Interviewer: The binder covers a mixed surface of helices and loops on a Panacea domain-containing protein from Dyella, where aromatic side chains lie among polar and charged ones.

The target sequence is: MFKPEKVAQVAAYLLRKEGRPAPYMKLLKLMYLADRESVRLYGDTLSGDRLVSMPHGPVLSLVYELMNGAREDDHWSRWIAARTAYDINTTAQSNHWDLDELSGPDREILDQTYARFGAMSQWDLRDWTHKNCQEWEDPNGSSFDIKPEKLFLALGVEEKEASERAEKYRERRSLDRVLSRYR

The starting design, a 72-residue minibinder, is: DLEKLEEKFEELKEATREHYEAKKEAILNAGGELSEEQRKEALEFAEEEFKYYMEDIDGLLALAIETYLEEQ

Predicted complex (target, then binder):
Amino acid sequence: MFKPEKVAQVAAYLLRKEGRPAPYMKLLKLMYLADRESVRLYGDTLSGDRLVSMPHGPVLSLVYELMNGAREDDHWSRWIAARTAYDINTTAQSNHWDLDELSGPDREILDQTYARFGAMSQWDLRDWTHKNCQEWEDPNGSSFDIKPEKLFLALGVEEKEASERAEKYRERRSLDRVLSRYR
Amino acid sequence: DLEKLEEKFEELKEATREHYEAKKEAILNAGGELSEEQRKEALEFAEEEFKYYMEDIDGLLALAIETYLEEQ
Repeated sequence: MFKPEKVAQVAAYLLRKEGRPAPYMKLLKLMYLADRESVRLYGDTLSGDRLVSMPHGPVLSLVYELMNGAREDDHWSRWIAARTAYDINTTAQSNHWDLDELSGPDREILDQTYARFGAMSQWDLRDWTHKNCQEWEDPNGSSFDIKPEKLFLALGVEEKEASERAEKYRERRSLDRVLSRYR
Repeated sequence: DLEKLEEKFEELKEATREHYEAKKEAILNAGGELSEEQRKEALEFAEEEFKYYMEDIDGLLALAIETYLEEQ
């Protein structure tokens, strides 16, 4: 389930590892790759966000809107400052806060993701996701949802099992939508 | 509403243009600090960066509009 405070803490965790403002497209790609690893290991994302193919590679839809101010949420903005030019960083107030939304497995995935990809530029990450994320399809200047079947196949899951896991993935997303109406 | 969303994206585009123009001006005014080749490479990179982020803003606008309409 998508929870703004949790995704803000995921972003903050990665920004603390960066140690300085990062290009928001770099952060967005790192968060996508962390979700991808979560799906590989556990069959679901860390973020609960929509996975979308964009011309510059795959993105997390709601996180992308939050990073650019197209979507406003106080639980996000307490942790993540408005971007400056192309860069994003944590708020000064949040630098001492505990990351209590992040589980041990969450932190392990984020550590591994940053160790593998954290030295890459946003340009390198774009190129890497274009070449290596087989779930991504060039949308010809538009966008469309990444199909969970394609994601599981890209992660090496056999076709029949990929269909089964994709169905469970969709069922969880459908339940989340229904439950979000009753908040 | 949709109108406010479009206004926000026009603000992002204008900020991006202003940032690009400021960067381009700084490169041109660097004087002897940059060789002719370094200046050319810096200007090309700045333009490529600008085009990248302008495309990004256009893509995000399309996505945000789609999301807004689906939430209606």

How do the two fit together?

Designer: Binder helix 1 runs along target loops, from G69 and A70 to A85 and Y86. Helix 2 crosses the target's W123, M25, Y24 and Y64 and reaches its E65, R50 and R71. Every structure and every effect on binding here is a computational judgment of a predicted interface, with nothing measured. Each round edits the incumbent, meaning the best design so far, and is compared with it.

Interviewer: What comes of H to Y at position 19 together with L to F at position 63?

Designer: The pair is predicted to be tolerated, with no real gain, so the incumbent stays. On helix 1, tyrosine rests against the target's A85 and Y86 just as histidine does. On helix 2, phenylalanine keeps leucine's contacts with target V52 and S61 and adds M54, E65 and S143. Elsewhere, binder E55 and D56 each lose a hydrogen bond, which may offset the extra packing.

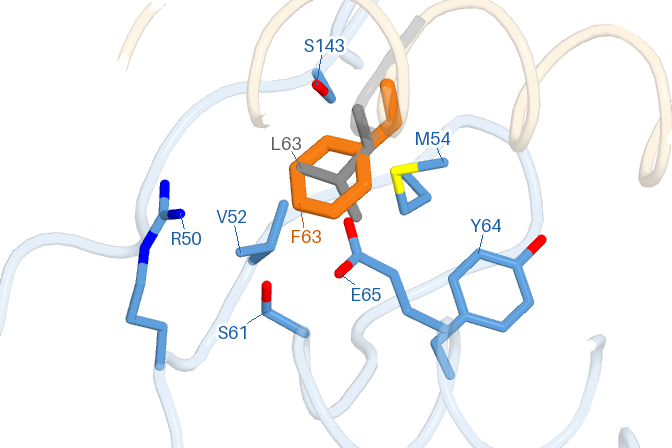
L to F at position 63, with the old side chain gray, the new one orange and target residues including V52, M54 and S61 blue. Dashes in these pictures mark polar contacts in a single prediction; the discussion ignores those that don't recur across predictions.

Interviewer: And Y to M at position 52 with Y to V at position 53?

Designer: That is predicted to be severely damaging. In the incumbent, these helix 2 tyrosines together cover the target's Y24, M25, H56, Y86 and W123. The variant cannot be placed reliably, so there are no new contacts to read. Losing two broad rings probably removes much of the packing, though this round cannot divide the blame.

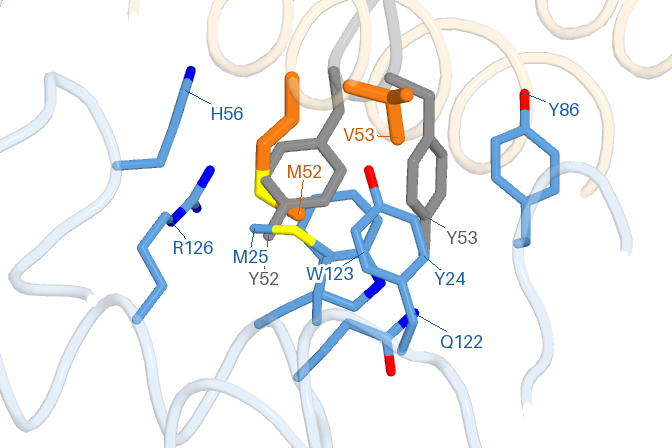
Y to M at position 52 and Y to V at position 53, with target Y24, M25, H56 and W123.

Interviewer: How about Y to L at position 53 with L to F at position 60?

Designer: This is also predicted to be strongly damaging. Leucine still meets the target's Y24, M25 and Y86, but has no hydroxyl to hydrogen bond with Q122. Further along helix 2, the new phenylalanine gains target M54 and S61 while leaving N68, and the binder shifts. Either edit could be responsible.

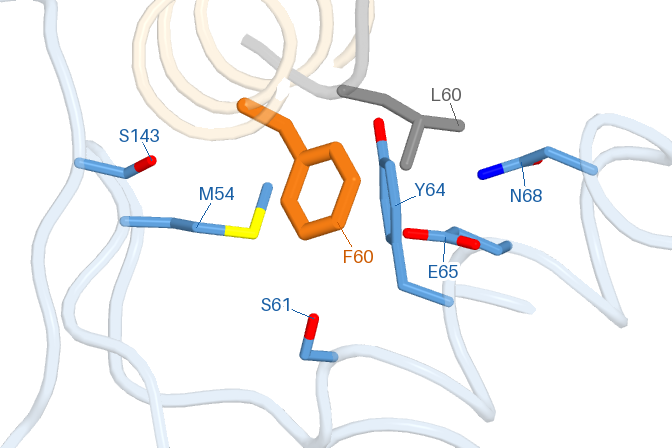
L to F at position 60, with target M54, S61, Y64, E65 and N68.

Interviewer: What does Y to L at position 53 do alone?

Designer: It is predicted to be severely damaging by itself. Tyrosine lies against target Y24, M25 and Y86 and bonds to Q122, whereas the leucine variant has no dependable placement. I infer that a flat ring with a polar tip suits this site much better than a smaller aliphatic group.

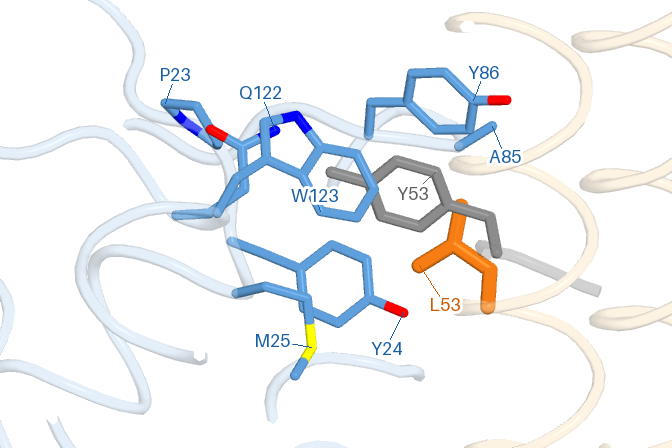
Y to L at position 53, with target Y24, M25, Y86 and Q122.

Interviewer: What happens with D to M at position 56?

Designer: The edit is predicted to be damaging. This helix 2 aspartate hydrogen bonds with the target's Y24 and Y64, and a carboxylate is a natural partner for tyrosine hydroxyls. Methionine only grazes target E65, with the binder in a different pose. Those bonds probably help set the binder's position.

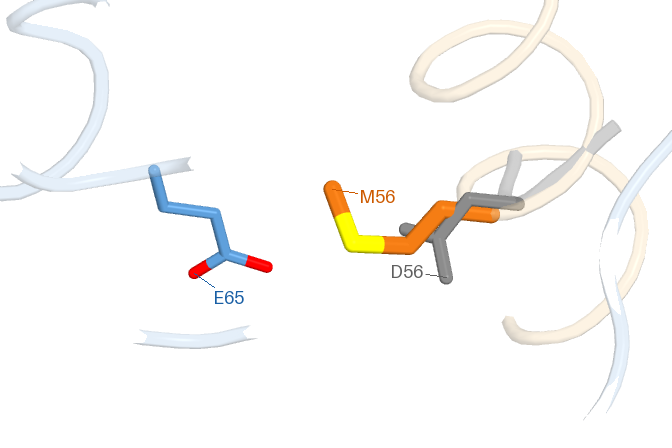
D to M at position 56, with the old binder laid onto the new pose and target E65 drawn.

Interviewer: On helix 1, what about K to M at position 8 with L to Y at position 12?

Designer: Together they are predicted to be strongly damaging. Methionine stays against target G69 but loses lysine's hydrogen bond to that backbone and its salt bridge with E72. Tyrosine contacts target N68 and bonds to its backbone, where leucine makes only glancing contact. The lost charge may matter, but so may the bulkier ring.

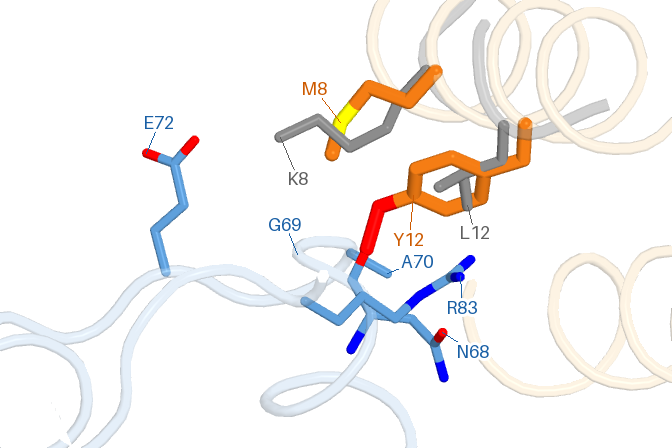
K to M at position 8 and L to Y at position 12, with target N68, G69 and E72.

Interviewer: And K to R at position 8 with L to F at position 12?

Designer: That pair is predicted to be damaging, though less so. Arginine preserves lysine's interactions with target G69 and E72, and phenylalanine settles against N68. The contacts don't explain the decline. Both rounds put a ring at position 12, which makes it a suspect, but neither isolates it.

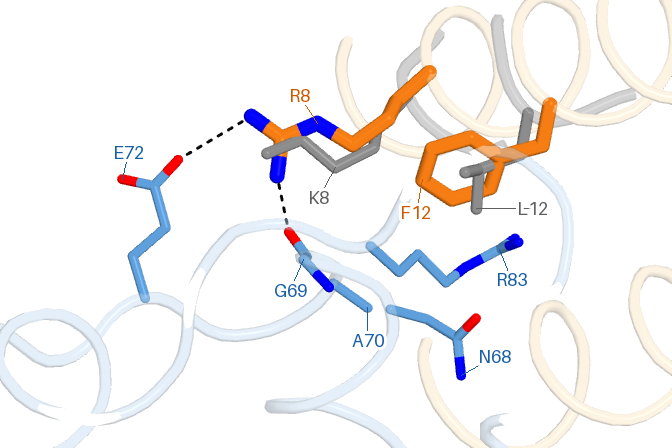
K to R at position 8 and L to F at position 12, with target N68, G69 and E72.

Interviewer: What does A to M at position 15 do?

Designer: It is predicted to be advantageous, and this variant becomes the incumbent. Alanine on helix 1 makes no consistent contact, while the longer, flexible methionine reaches the target's T84 and A85. Binder T16 loosens its contact with target Y86, but covering more of that loop plausibly outweighs the loss.

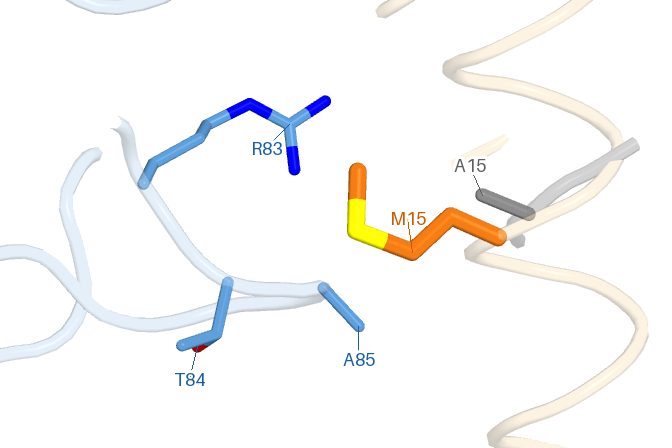
A to M at position 15, with target R83, T84 and A85.

Interviewer: With M15 carried forward, what about F to Y at position 50?

Designer: The edit is predicted to be tolerated, leaving things about level, and is not kept. Either ring on helix 2 only brushes target Y86, so the added hydroxyl appears to have no partner.

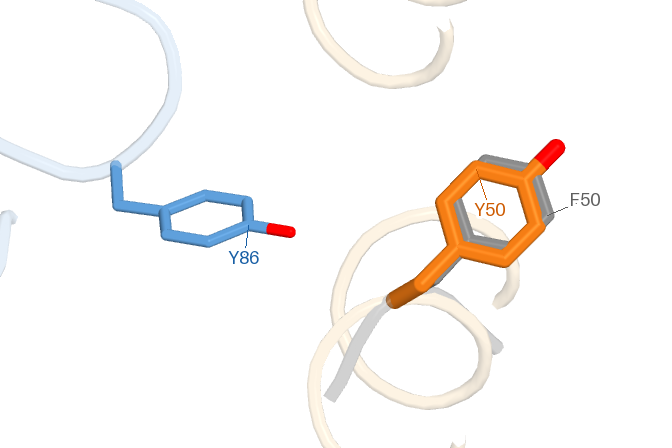
F to Y at position 50, with target Y86.

Interviewer: How does T to N at position 16 fare with L to F at position 63?

Designer: The combination is predicted to be severely damaging. Asparagine bonds to target R83 and contacts Y86, which threonine hardly reaches. Phenylalanine leaves target Y64 and gains R50, V52, S143 and D145. Meanwhile, binder L5, K8 and M15 lose packing against target A70, G69 and T84, respectively. The local gains may come at the cost of how helix 1 sits.

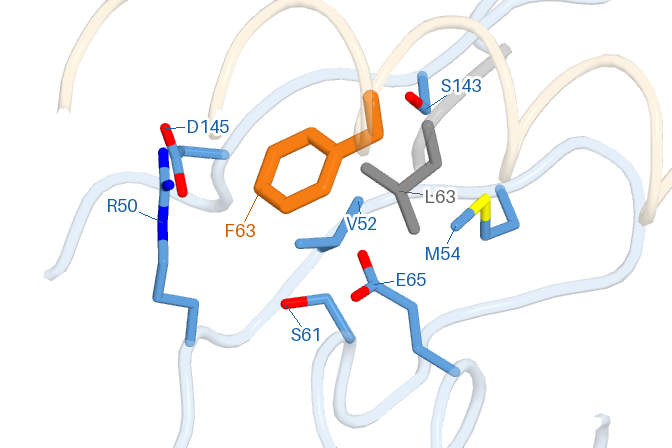
L to F at position 63, with target R50, V52, S61, S143 and D145.

Interviewer: What about L to I at position 12 with Y to L at position 53?

Designer: It is predicted to be strongly damaging. Isoleucine gains packing with target N68 and A70, but position 53 loses its bond to target Q122, and binder M15 comes away from target T84 and A85. The earlier result for leucine alone makes position 53 the likelier cause.

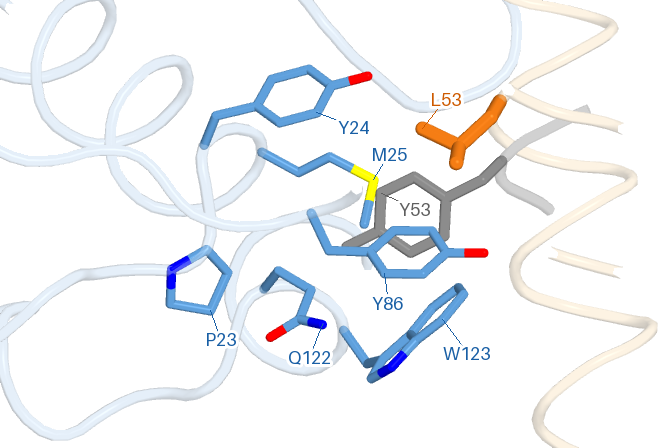
Y to L at position 53, with target Y24, M25, Y86 and Q122.

Interviewer: And Y to I at position 53?

Designer: This is predicted to be damaging, although the drop is smaller than in the leucine rounds. Isoleucine retains contact with target Y24 and Y86 but cannot bond to Q122. Hydrophobic contact alone seems insufficient, though the ring and hydroxyl disappear together, so their contributions cannot be separated.

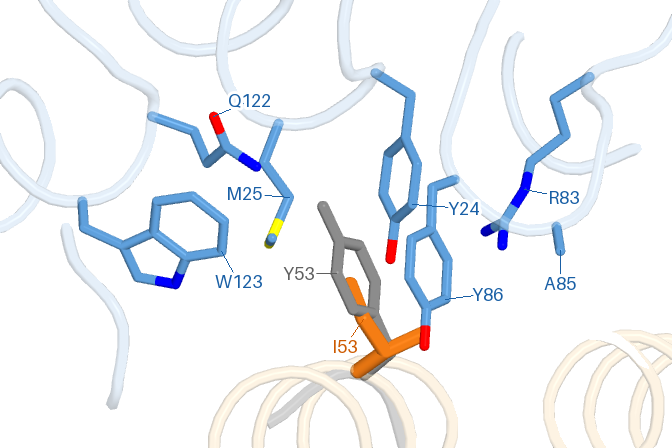
Y to I at position 53, with target Y24, Y86, Q122 and W123.

Interviewer: What follows from D to N at position 56 with G to E at position 59?

Designer: The pair is predicted to be severely damaging. The binder adopts another pose, in which asparagine lacks aspartate's bonds to target Y24 and Y64 and merely skims E65. Glycine lightly touches target M54, while glutamate finds no lasting partner. Both variants that replace D56 change pose, supporting a positioning role, although the edit at 59 could contribute here.

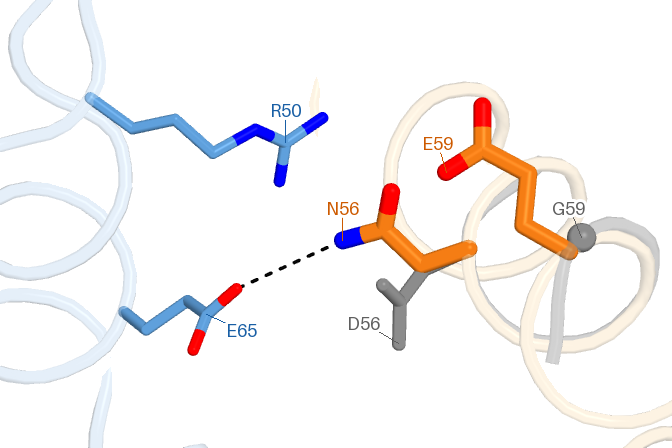
D to N at position 56 and G to E at position 59, with the old binder laid onto the new pose and target R50 and E65 drawn.

Interviewer: What about L to D at position 5?

Designer: That edit is predicted to be damaging. Leucine, near the start of helix 1, lies against target A70, which aspartate scarcely reaches. A short, charged side chain is probably a poor match for alanine's methyl group. Binder A64 and T67 also lose packing with target E65.

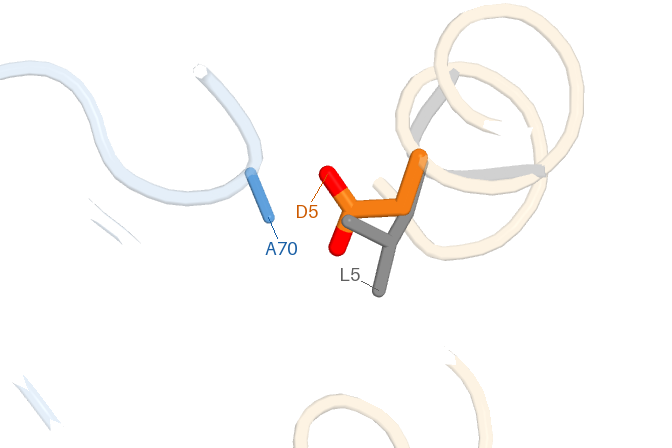
L to D at position 5, with target A70.

Interviewer: How about T to I at position 16 with Y to F at position 52?

Designer: The pair is predicted to be advantageous, and both edits join M15 in the incumbent. Isoleucine sits against target Y86, where threonine makes only marginal contact. Phenylalanine keeps tyrosine's contacts with target M25, H56 and W123, giving up R126. Both edits remove a hydroxyl beside aromatic target residues, which may suit that surface, but neither can take the credit alone.

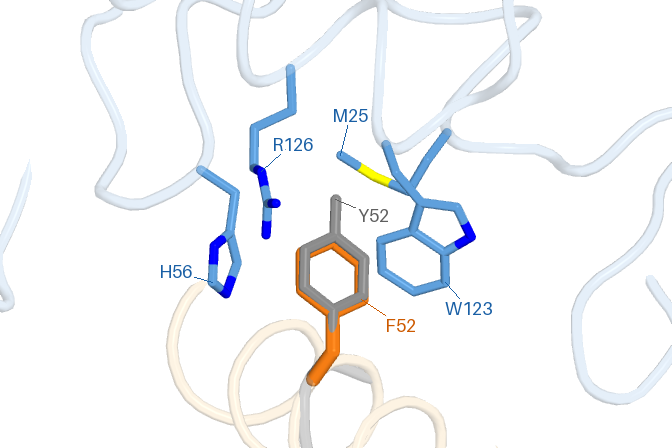
Y to F at position 52, with target M25, H56, W123 and R126.

Interviewer: What does E to K at position 55 do?

Designer: It is predicted to be severely damaging. This helix 2 glutamate only grazes target H56 in the incumbent, yet the lysine variant cannot be placed with confidence. So slight a contact doesn't explain the result. Reversing the charge may upset the wider electrostatics.

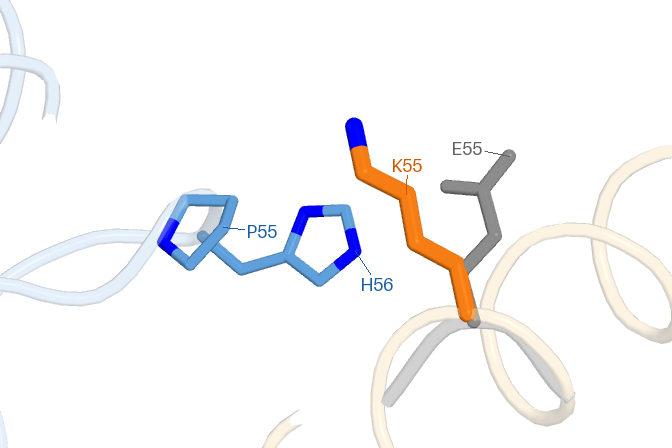
E to K at position 55, with the variant laid onto the earlier design's pose and target P55 and H56 drawn.

Interviewer: And E to D at position 49?

Designer: The edit is predicted to be damaging, so the incumbent stands. Aspartate keeps the charge and still meets target Y86 and W123 from helix 2. However, binder I16 loses target Y86, and binder F52 and Y53 lose target W123. Shortening the side chain by one carbon seems to disturb the surrounding packing.

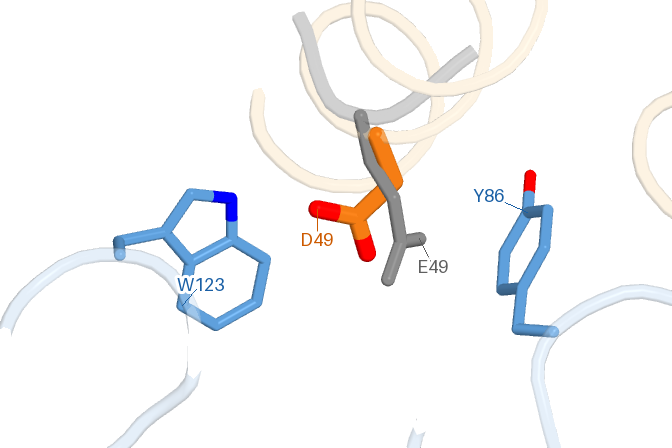
E to D at position 49, with target Y86 and W123.

Interviewer: Which design comes out best overall?

Designer: The one carrying A to M at position 15, T to I at position 16 and Y to F at position 52. Together these are predicted to be strongly advantageous over the start, and the interface is modelled with confidence.

Its sequence is: DLEKLEEKFEELKEMIREHYEAKKEAILNAGGELSEEQRKEALEFAEEEFKFYMEDIDGLLALAIETYLEEQ

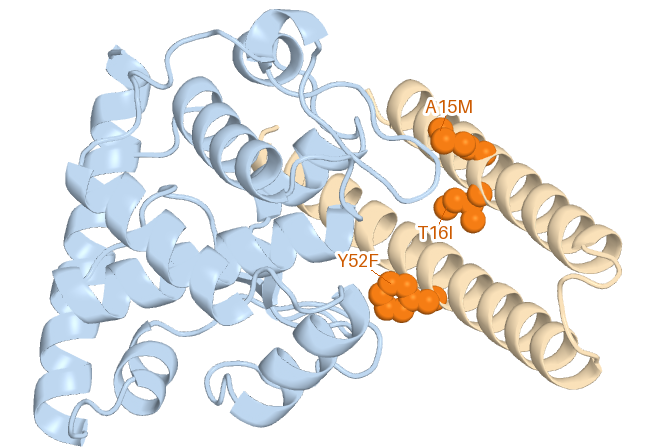
The whole final complex, with the target pale blue, the binder pale orange and side chains that differ from the start as orange spheres.

Interviewer: So what does this target want from a binder?

Designer: On helix 2, the predictions favor tyrosine at 53, packing among target Y24, Y86 and W123 and bonding to Q122, and aspartate at 56, bonding to target Y24 and Y64. Around those, they favor a ring at 52, which needs no hydroxyl, and glutamates at 49 and 55. On helix 1, they favor hydrophobic side chains that reach the target's loops: leucine at 5 for A70, methionine at 15 for T84 and A85, and isoleucine at 16 for Y86, supported only alongside phenylalanine at 52.

They argue against aliphatic replacements at 53, losing the aspartate at 56, lysine at 55, and aspartate at 5 or 49. More tentatively, they favor keeping lysine at 8 and avoiding rings at 12. Extra contacts, such as those from phenylalanine at 63, bring no predicted benefit in variants that also loosen the existing interface.